# Mutating a nanobody against a Sphingosinicella acetyltransferase

The target was ribosomal-protein-alanine acetyltransferase from Sphingosinicella.

Target sequence: MRHYRPVMIDDVPALAALMSRAFDPQYGEGWNGSQLLGTLAMSGTRAEIAVADGVPVGFALTRLAADDCELLLIAVDPSRSGQGIGTELLKRSIDLAKHAQVRRMFLEVRTGNNAARGLYERYGFICVGQRKDYYVGENHLRFDAMTMSLTL

Starting nanobody, numbered sequentially along the chain: QVQLQESGGGLVQAGGSLRLSCAASEHTSNIRVMGWFRQAPGKEREFVAAIILRGGSTYYADSVKGRFTISRDNAKRTQYLQMSSLKPEDTAVYYCAAGGRRYLGYNGSFFDYWGQGTQVTVSS

Computed backbone of the complex, before any changes:
């Protein structure tokens, strides 16, 4: 029923649509299709998609550079929240980083996103910094991010 | 093996227009995506525009949206970037890119083939 696989180029339109559903636009966290394609053009990029009943319901995007892996985003369709999709995507992203033998993973998360922070903490991520005014949301409002890190 | 060759670059006044062309080698390819990237001196290469061939979806960087149009002539295996309302900050070497990968591998990207680049200079 639900399965996980690498992203294919033909998934990009569906992922762009998923991004618009997965992130509240007021916080400026979501990516558009051009940001996604620009990132997917870079070497070291990895992406996993969750598919339920033939429909994309989540994905995760990472980038390997030197001895680090950055978790760039995890997006989950809000209609499928609470089903462990974000947890499995995070676990798969960590496993990819371990397989690539990088030394650490890191990410940015909006300071007020308590659900995502809790998930990352459960998997061993710790706060290592803050970025003031990292996200630019609607009406030019700005939101802080935490930088979190996991040693592998 | 796909080889890409850009043409149509040059010097143009701000507000002007240029059309870049990218010809693919005559031979067979499982091309799934085609696009344009640019690199200004001292800056990183950045995404400009792309078309995903299955379905024809097009994507544009925010900095060029509404001014640039990507298009394709299937019969000639040629893609085009029509650039209008050019600004000095559009000055860069423009690269045509294409990819045939179905999915990302460990060291790959969706854009495997790159042209040599063509210079676009926009004077004020």
């Amino acid at each position: 029923m639900r399965h996980y696989r690498p992203v294919m180029i033909d998934d990009v339109p569906a992922l762009a649509a998923l991004m618009s559903r997965a992130f509240d636009p007021q916080y400026g966290e979501g990516w558009n299709g051009s940001q996604l394609l620009g990132t997917l053009a870079m070497s070291g990029t990895r992406a996993e998609i969750a598919v339920a009943d033939g429909v994309p319901v989540g994905f995760a995007l990472t980038r390997l550079a030197a001895d680090d892996c950055e978790l760039l985003l995890i997006a989950v369709d809000p209609s499928r929240s609470g089903q462990g999709i974000g947890t499995e995507l995070l676990k798969r992203s960590i496993d990819l980083a371990k397989h690539a033998q990088v030394r650490r993973m890191f990410l940015e998360v909006r300071t007020g996103n308590n659900a995502a922070r809790g998930l990352y903490e459960r998997y061993g991520f710790i706060c290592v910094g803050q970025r003031k005014d990292y996200y630019v949301g609607e009406n030019h409002l700005r939101f802080d991010a935490m930088t979190m890190s996991l040693t592998l | 093996q796909v080889q890409l060759q850009e043409s149509g670059g040059g010097l143009v006044q701000a507000g002007g227009s240029l059309r870049l062309s990218c010809a693919a080698s005559e031979h067979t390819s499982n091309i799934r995506v085609m696009g344009w990237f640019r690199q200004a001196p001292g800056k990183e290469r950045e995404f400009v525009a792309a078309i995903i061939l299955r379905g024809g979806s097009t994507y544009y960087a925010d900095s060029v949206k509404g001014r640039f149009t990507i298009s394709r002539d299937n019969a000639k295996r040629t893609q085009y970037l029509q650039m209008s309302s050019l600004k000095p900050e559009d000055t860069a070497v423009y690269y045509c890119a294409a990819g045939g990968r179905r999915y990302l591998g460990y060291n790959g990207s969706f854009f495997d083939y790159w042209g040599q680049g063509t210079q676009v200079t926009v004077s004020s």

Every structure and binding outcome described here was predicted by computation, not measured.

1. The first design combined p.Arg102Trp, p.Tyr106Glu and p.Gly108Ala in the binder's CDR3. Arg102 had touched target Met8 and formed a backbone hydrogen bond with Ile9, Tyr106 had engaged target Arg46, and Gly108 had grazed target residues 42–45. Scoring placed the design below its parent, the starting nanobody, in predicted binding. Trp102 kept the Met8 contact but lost the bond, and Glu106 only brushed Arg46 despite its complementary charge. Either loss may have mattered, and the parent was retained.

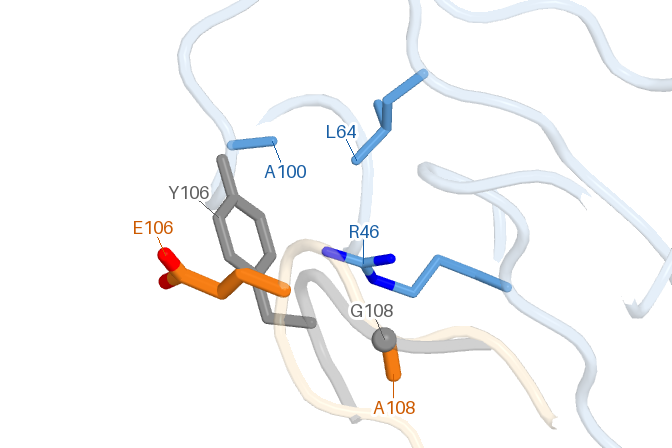
Mutations p.Tyr106Glu and p.Gly108Ala, with old side chains in gray, new ones in orange, and target Arg46, Leu64 and Ala100 in blue. In every panel, a dashed line is a polar contact in that particular model; the description keeps to bonds found in a majority of the models.

2. The mutation p.Tyr59Val replaced a CDR2 ring that lay against target Val12, Gly33, Ser34 and Leu37. The model predicted impaired binding. Valine reached only Gly33 and Leu37, and binder Tyr60 lost its hydrogen bond to Ser34. A new bond between binder Asp62 and target Asn32 apparently could not replace a broad ring spanning two helices.

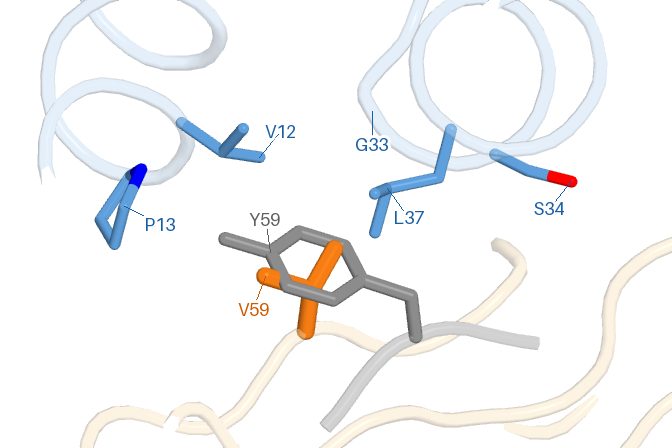
Mutation p.Tyr59Val with target Val12, Gly33, Ser34 and Leu37.

3. This design joined p.Tyr59Ala, p.Tyr106Arg and p.Phe110Val. The tyrosines had met the target's helices and Arg46, respectively, while Phe110 had rested on target Val7, Met8, Ile9 and Leu40. Taken together, the mutations appeared to disfavor predicted binding strongly. No reliable bound arrangement emerged. Removing three aromatic rings plausibly stripped away too much packing, but their separate effects were unknown.

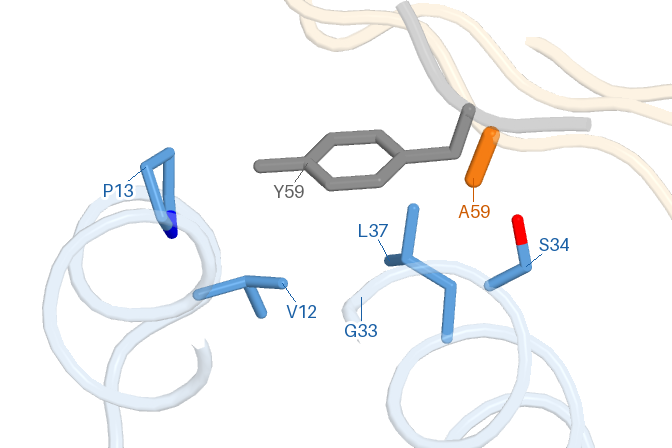
Mutation p.Tyr59Ala with target Val12, Pro13, Ser34 and Leu37.

4. Next came p.Tyr59Arg, p.Tyr103Trp and p.Tyr106Gly. Binder Tyr103 had touched target Pro6 and Met8, while the other two tyrosines had made the contacts just described. These changes greatly decreased the binder's predicted affinity. The nanobody could not be placed with confidence, leaving no contacts to explain the result.

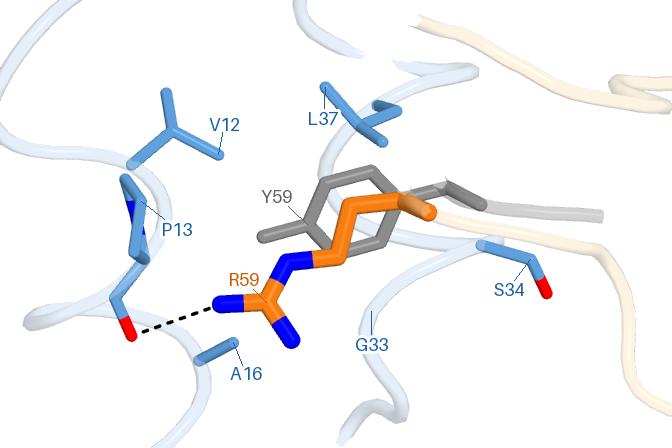
Mutation p.Tyr59Arg with target Val12, Ala16, Ser34 and Leu37.

5. The mutations p.Arg32Leu, p.Val33Trp and p.Arg102Val altered two CDR1 residues touching target Ile9 and the CDR3 residue bonded to its backbone. Scoring put predicted binding far below the parent's. Trp33 additionally reached target Leu37 and Ala41, but Val102 made only glancing contact, and binder Ser109 lost its hydrogen bond to Ala41. The bulky indole may have displaced CDR3, although its effect was not isolated.

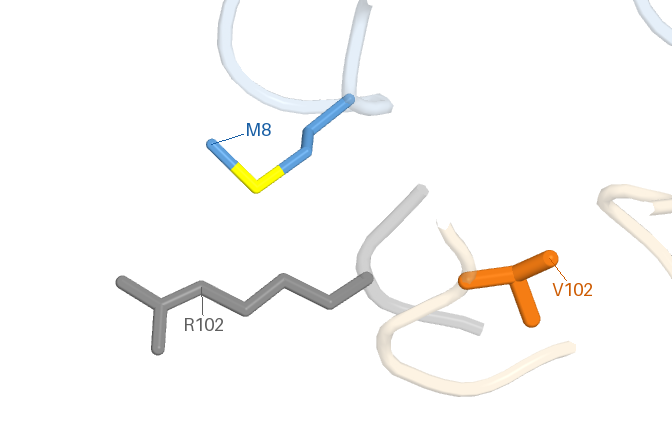
Mutation p.Arg102Val with target Met8.

6. This design carried p.Val33Lys, p.Tyr106Leu and p.Phe111Tyr, at positions that had contacted target Ile9, Arg46 and Ala41, respectively. Model output indicated severely impaired binding. No trustworthy complex was obtained. A charged lysine beside hydrophobic Ile9 was one possible cause, but any of the three could have contributed.

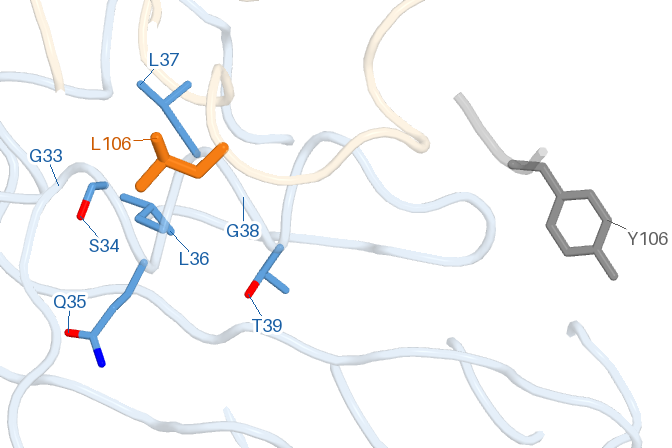
Mutation p.Tyr106Leu, overlaid on the parent's pose, with target residues Gly33 through Thr39.

7. The mutation p.Phe110Trp enlarged the ring that sat against target Val7, Met8, Ile9 and Leu40. On its own, it appeared to disfavor binding in the model. Tryptophan preserved those contacts and the backbone bond to Leu40, and also reached target Val12 and Leu37. The contacts did not explain the decline: touching more residues did not ensure a better fit.

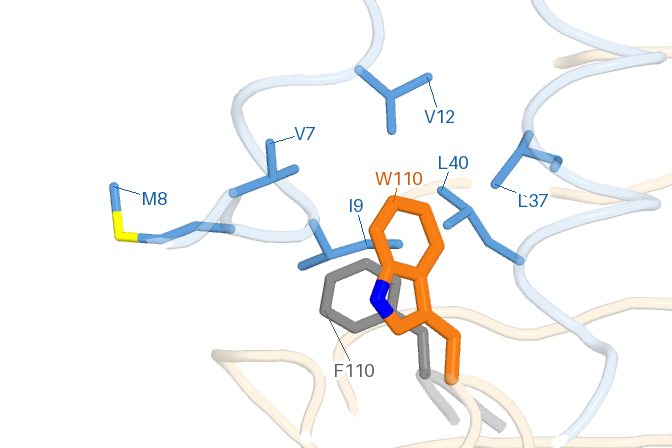
Mutation p.Phe110Trp with target Val7, Met8, Ile9, Val12, Leu37 and Leu40.

8. In CDR2, p.Ile52Val shortened a side chain touching target Ile9, Val12 and Pro13. The change decreased the binder's expected affinity. Valine retained only Ile9, suggesting that the extra carbon had helped cover this nonpolar patch. A new salt bridge between binder Arg54 and target Asp10 did not compensate, and the starting nanobody remained the parent.

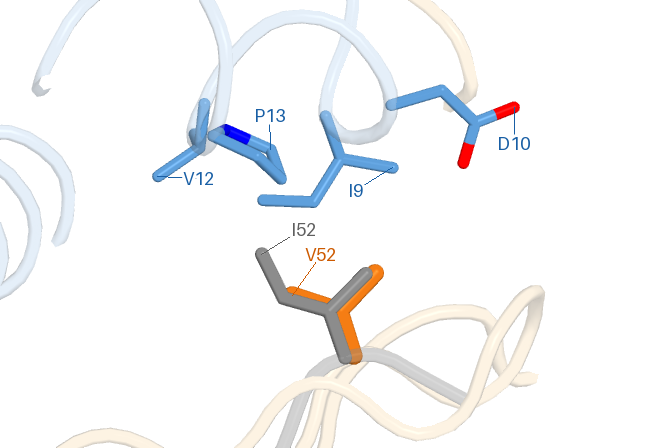
Mutation p.Ile52Val with target Ile9, Asp10, Val12 and Pro13.

9. In CDR3, p.Arg101Pro replaced a residue that had scarcely reached target Ile9. Scoring placed its predicted binding above the parent's, and it became the new parent. Proline made no persistent target contact itself. However, binder Ile52 gained target Leu37, binder Leu104 gained target Leu40, and binder Tyr106 formed a backbone bond with target Gly44, while binder Arg102 and Phe110 lost their backbone bonds. Because proline restricts backbone rotation, it may have helped by shaping the loop.

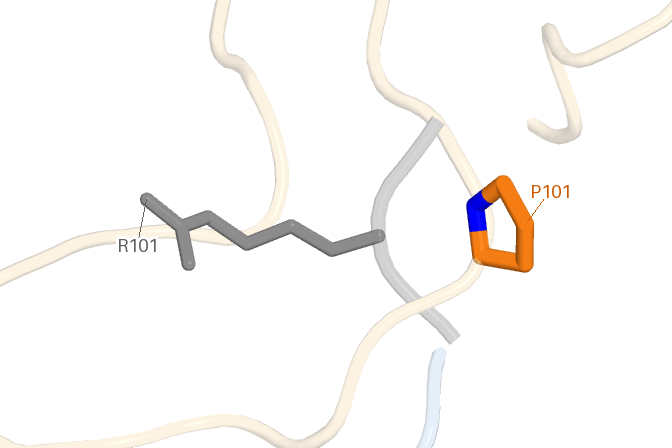
Mutation p.Arg101Pro, with the old binder overlaid on the new pose and no target residue near enough to draw.

10. The mutation p.Val33Asp put a carboxylate where valine had touched target Ile9. The model predicted greatly impaired binding relative to the Pro101 parent. It found no dependable binding arrangement. A likely reason was the cost of removing water from a charged group beside a hydrocarbon side chain that could offer no polar partner.

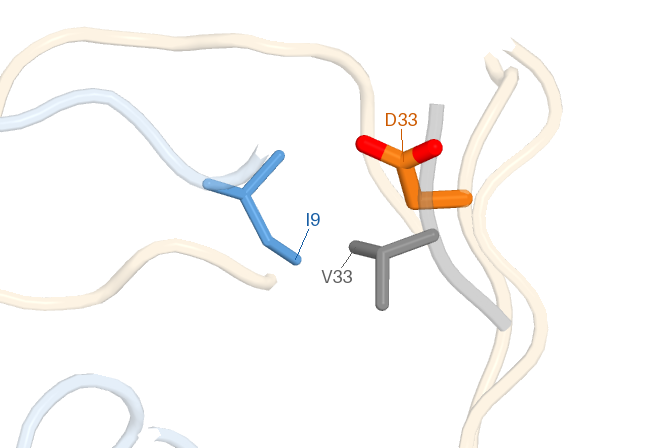
Mutation p.Val33Asp with target Ile9.

11. At the same contact with target Ile9, p.Val33Ile added one carbon. Taken alone, it appeared to disfavor predicted binding. Isoleucine kept Ile9 and reached target Leu37, but binder Ile52 lost Leu37 and binder Tyr106 lost its bond to target Gly44. Even modest extra bulk here seemed to unsettle other contacts.

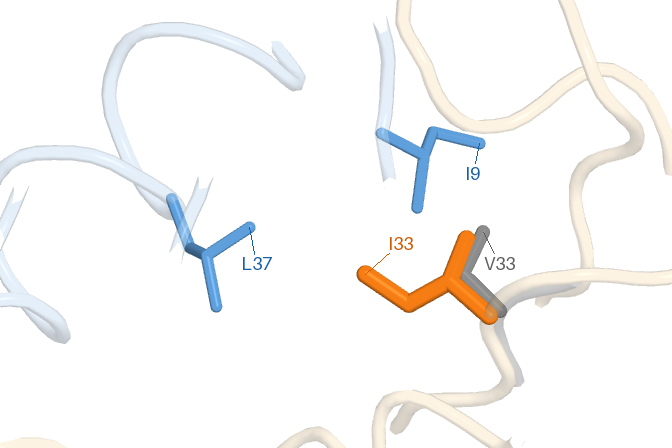
Mutation p.Val33Ile with target Ile9 and Leu37.

12. This design combined p.Val33Ala, p.Tyr103Pro and p.Leu104Gly. Val33 had touched target Ile9; Tyr103, target Arg5, Pro6 and Met8; and Leu104, target Val7, Leu40, Thr45 and Arg46. The changes left predicted affinity about the same, so the parent was kept. Ala33 retained Ile9 and Pro103 retained Pro6 and Met8, but Gly104 hardly engaged the target and binder Ile52 lost packing. New backbone bonds, from binder Gly108 and Phe110 to target Gly44 and Leu40 respectively, may have offset the losses.

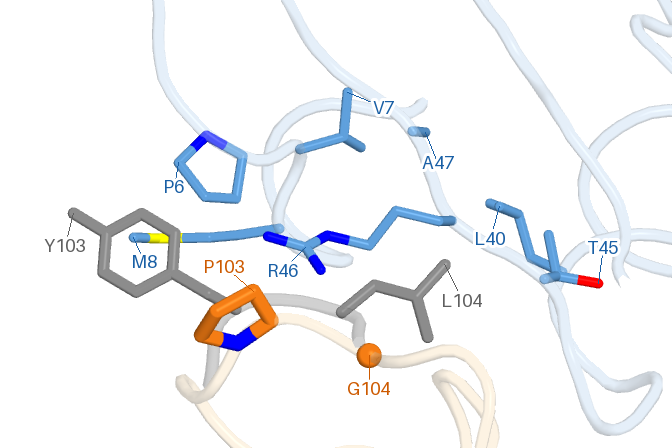
Mutations p.Leu104Gly and p.Tyr103Pro with target Pro6, Val7, Met8, Leu40, Thr45 and Arg46.

13. The mutations p.Leu104Ile, p.Tyr106Leu and p.Phe110Thr all fell in CDR3. Leu104 and Phe110 had shared target Val7 and Leu40, while Tyr106 had covered a patch including target Gly44, Arg46 and Thr62. Scoring placed the design far below the parent in predicted binding. Ile104 still packed, but Leu106 had no lasting contact, and Thr110 kept only target Ile9 and a hydrogen bond to Leu40. Losing both aromatic surfaces was the likely cost.

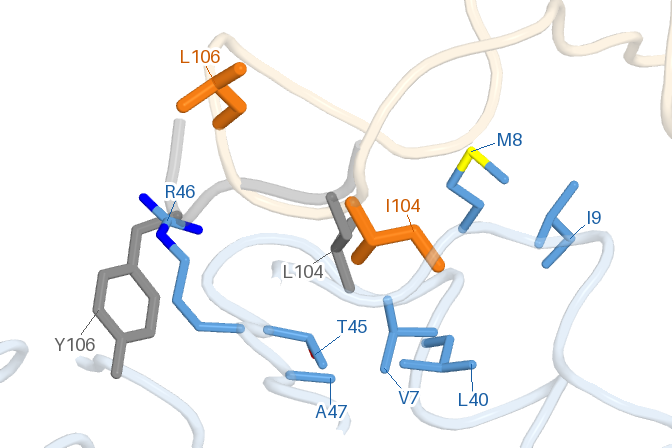
Mutations p.Leu104Ile and p.Tyr106Leu with target Val7, Met8, Ile9, Leu40 and Arg46.

14. The mutation p.Ile52Tyr introduced a ring where isoleucine had met target Ile9, Val12, Pro13 and Leu37. Model output showed sharply impaired binding. Tyrosine hydrogen-bonded to the Ile9 backbone but packed only against Pro13, and binder Tyr59 lost target Val12. The ring was probably too large for a space that suited isoleucine.

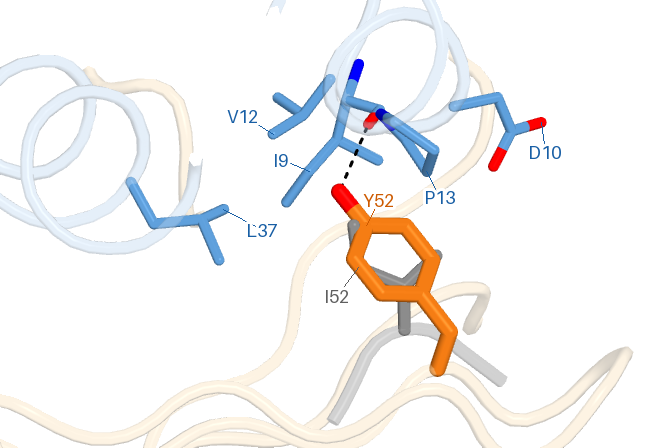
Mutation p.Ile52Tyr with target Ile9, Val12, Pro13 and Leu37.

15. The mutation p.Tyr103Trp enlarged a side chain lying on target Arg5, Pro6 and Met8. In isolation, it appeared to disfavor modelled binding. Tryptophan instead met target Val7, Leu40, Thr45, Arg46 and Ala47, bonding to the Thr45 backbone, while binder Ile52 lost target Leu37. Relocating the ring may have carried a cost, though the contacts gave no clear explanation.

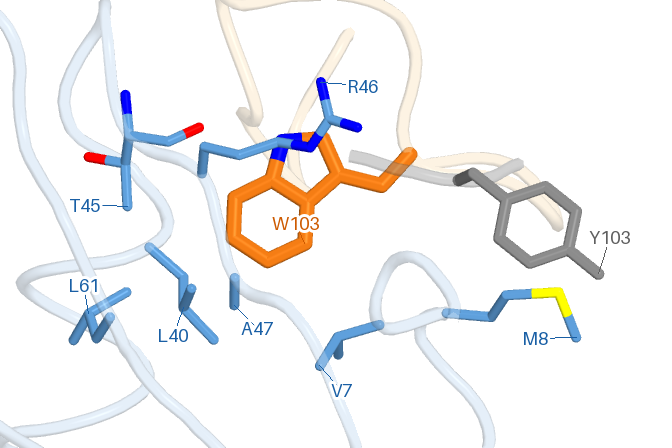
Mutation p.Tyr103Trp with target Val7, Leu40, Thr45, Arg46 and Ala47.

16. This design joined p.Val33Ala, p.Tyr103Pro and p.Phe111Tyr, replacing residues that had touched target Ile9, the patch around Pro6, and Ala41, respectively. The changes increased the binder's predicted affinity, and all three joined Pro101 in the new parent. Ala33 kept Ile9, Pro103 met target Arg46, and Tyr111 lay against target Leu40 and Ala41 while hydrogen-bonding to the Leu37 backbone. Binder Pro101 and Gly108 gained backbone bonds to target Ile9 and Gly44, although binder Ile52 lost Ile9 and Val12. The added hydroxyl may have secured a rearranged loop, but design 12 differed at both 104 and 111, so no single mutation could be credited.

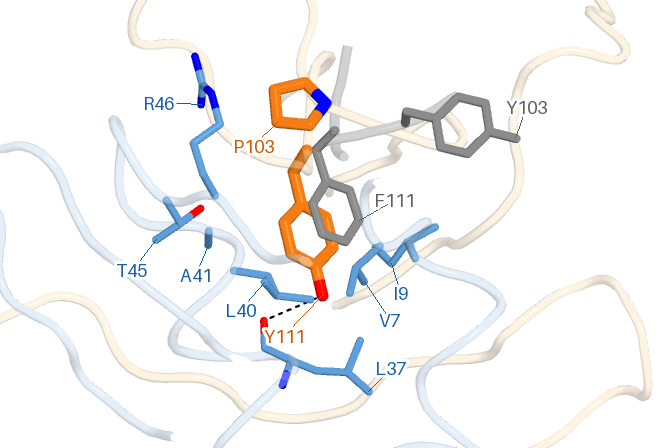
Mutations p.Phe111Tyr and p.Tyr103Pro with target Leu37, Leu40, Ala41 and Arg46.

17. The mutation p.Tyr111Ala removed the ring and hydroxyl that had engaged target Leu37, Leu40 and Ala41. Scoring placed its predicted binding far below the new parent's. Alanine made no stable contact, the binder shifted, and the salt bridge between binder Arg54 and target Asp10 disappeared. Tyr111 therefore seemed to anchor this arrangement, although the ring's contribution was not separated from the hydroxyl's.

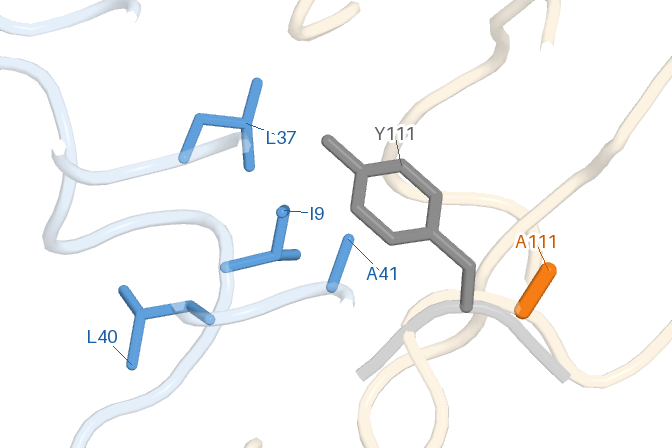
Mutation p.Tyr111Ala with target Ile9, Leu37, Leu40 and Ala41.

18. This design carried p.Tyr59His, p.Pro101Phe and p.Ser109Val. Tyr59 had touched target Val12, Gly33 and Leu37; Pro101, target Met8 and Ile9; and Ser109, target Ala41. The model predicted heavily impaired binding, and the parent was kept. With no credible complex to inspect, weaker helix packing and a less constrained CDR3 remained only possibilities.

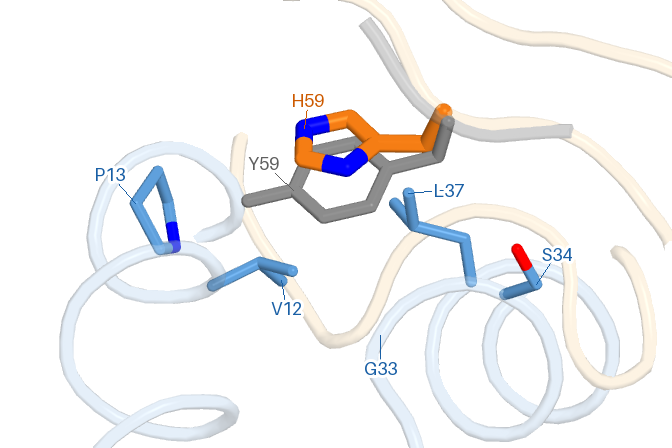
Mutation p.Tyr59His, overlaid on the parent's pose, with target Val12, Gly33, Ser34 and Leu37.

Design 16 was the best overall, carrying p.Val33Ala, p.Arg101Pro, p.Tyr103Pro and p.Phe111Tyr. Its predicted binding was far better than the starting nanobody's, and its interface was modelled with confidence.

Final sequence: QVQLQESGGGLVQAGGSLRLSCAASEHTSNIRAMGWFRQAPGKEREFVAAIILRGGSTYYADSVKGRFTISRDNAKRTQYLQMSSLKPEDTAVYYCAAGGPRPLGYNGSFYDYWGQGTQVTVSS

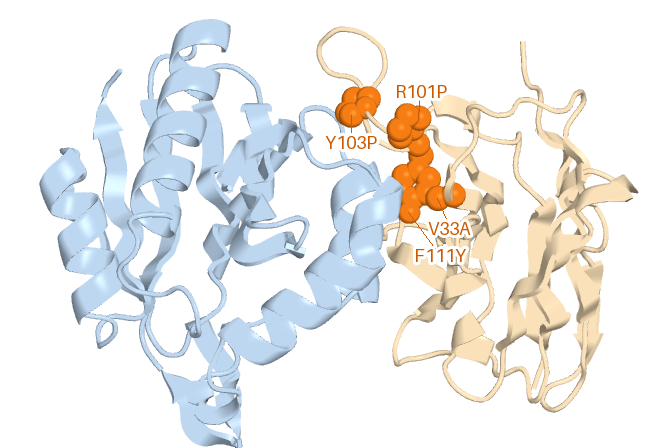
The final complex, with the target in pale blue, the binder in pale orange, and side chains that differ from the start as orange spheres.

The predictions favored a binder that fitted closely over the target's nonpolar Ile9, Val12, Leu37, Leu40 and Ala41. Three aromatic binder residues carried much of this interface: Tyr59 across the helices, Phe110 against Ile9 and Leu40, and Tyr111, which combined packing with a hydrogen bond to the target backbone. Binder position 52 favored isoleucine over both valine and tyrosine, and position 33 suited a small nonpolar residue, alanine or valine.

In CDR3, proline was favored over arginine at 101 and was accommodated at 103 alongside other mutations. Polar contacts completed the final model, although their value was not tested separately: binder Arg32 and Arg54 paired with target Asp10, and binder Asn107 and Gly108 formed backbone bonds with target Gly44.

The predictions argued against charge or extra bulk at binder position 33, shrinking 59 or 111, and tryptophan at 103 or 110. Every design replacing binder Tyr106 also fared worse, though none changed it alone. Overall, they favored side chains sized to their sites over larger ones that merely touched more of the target.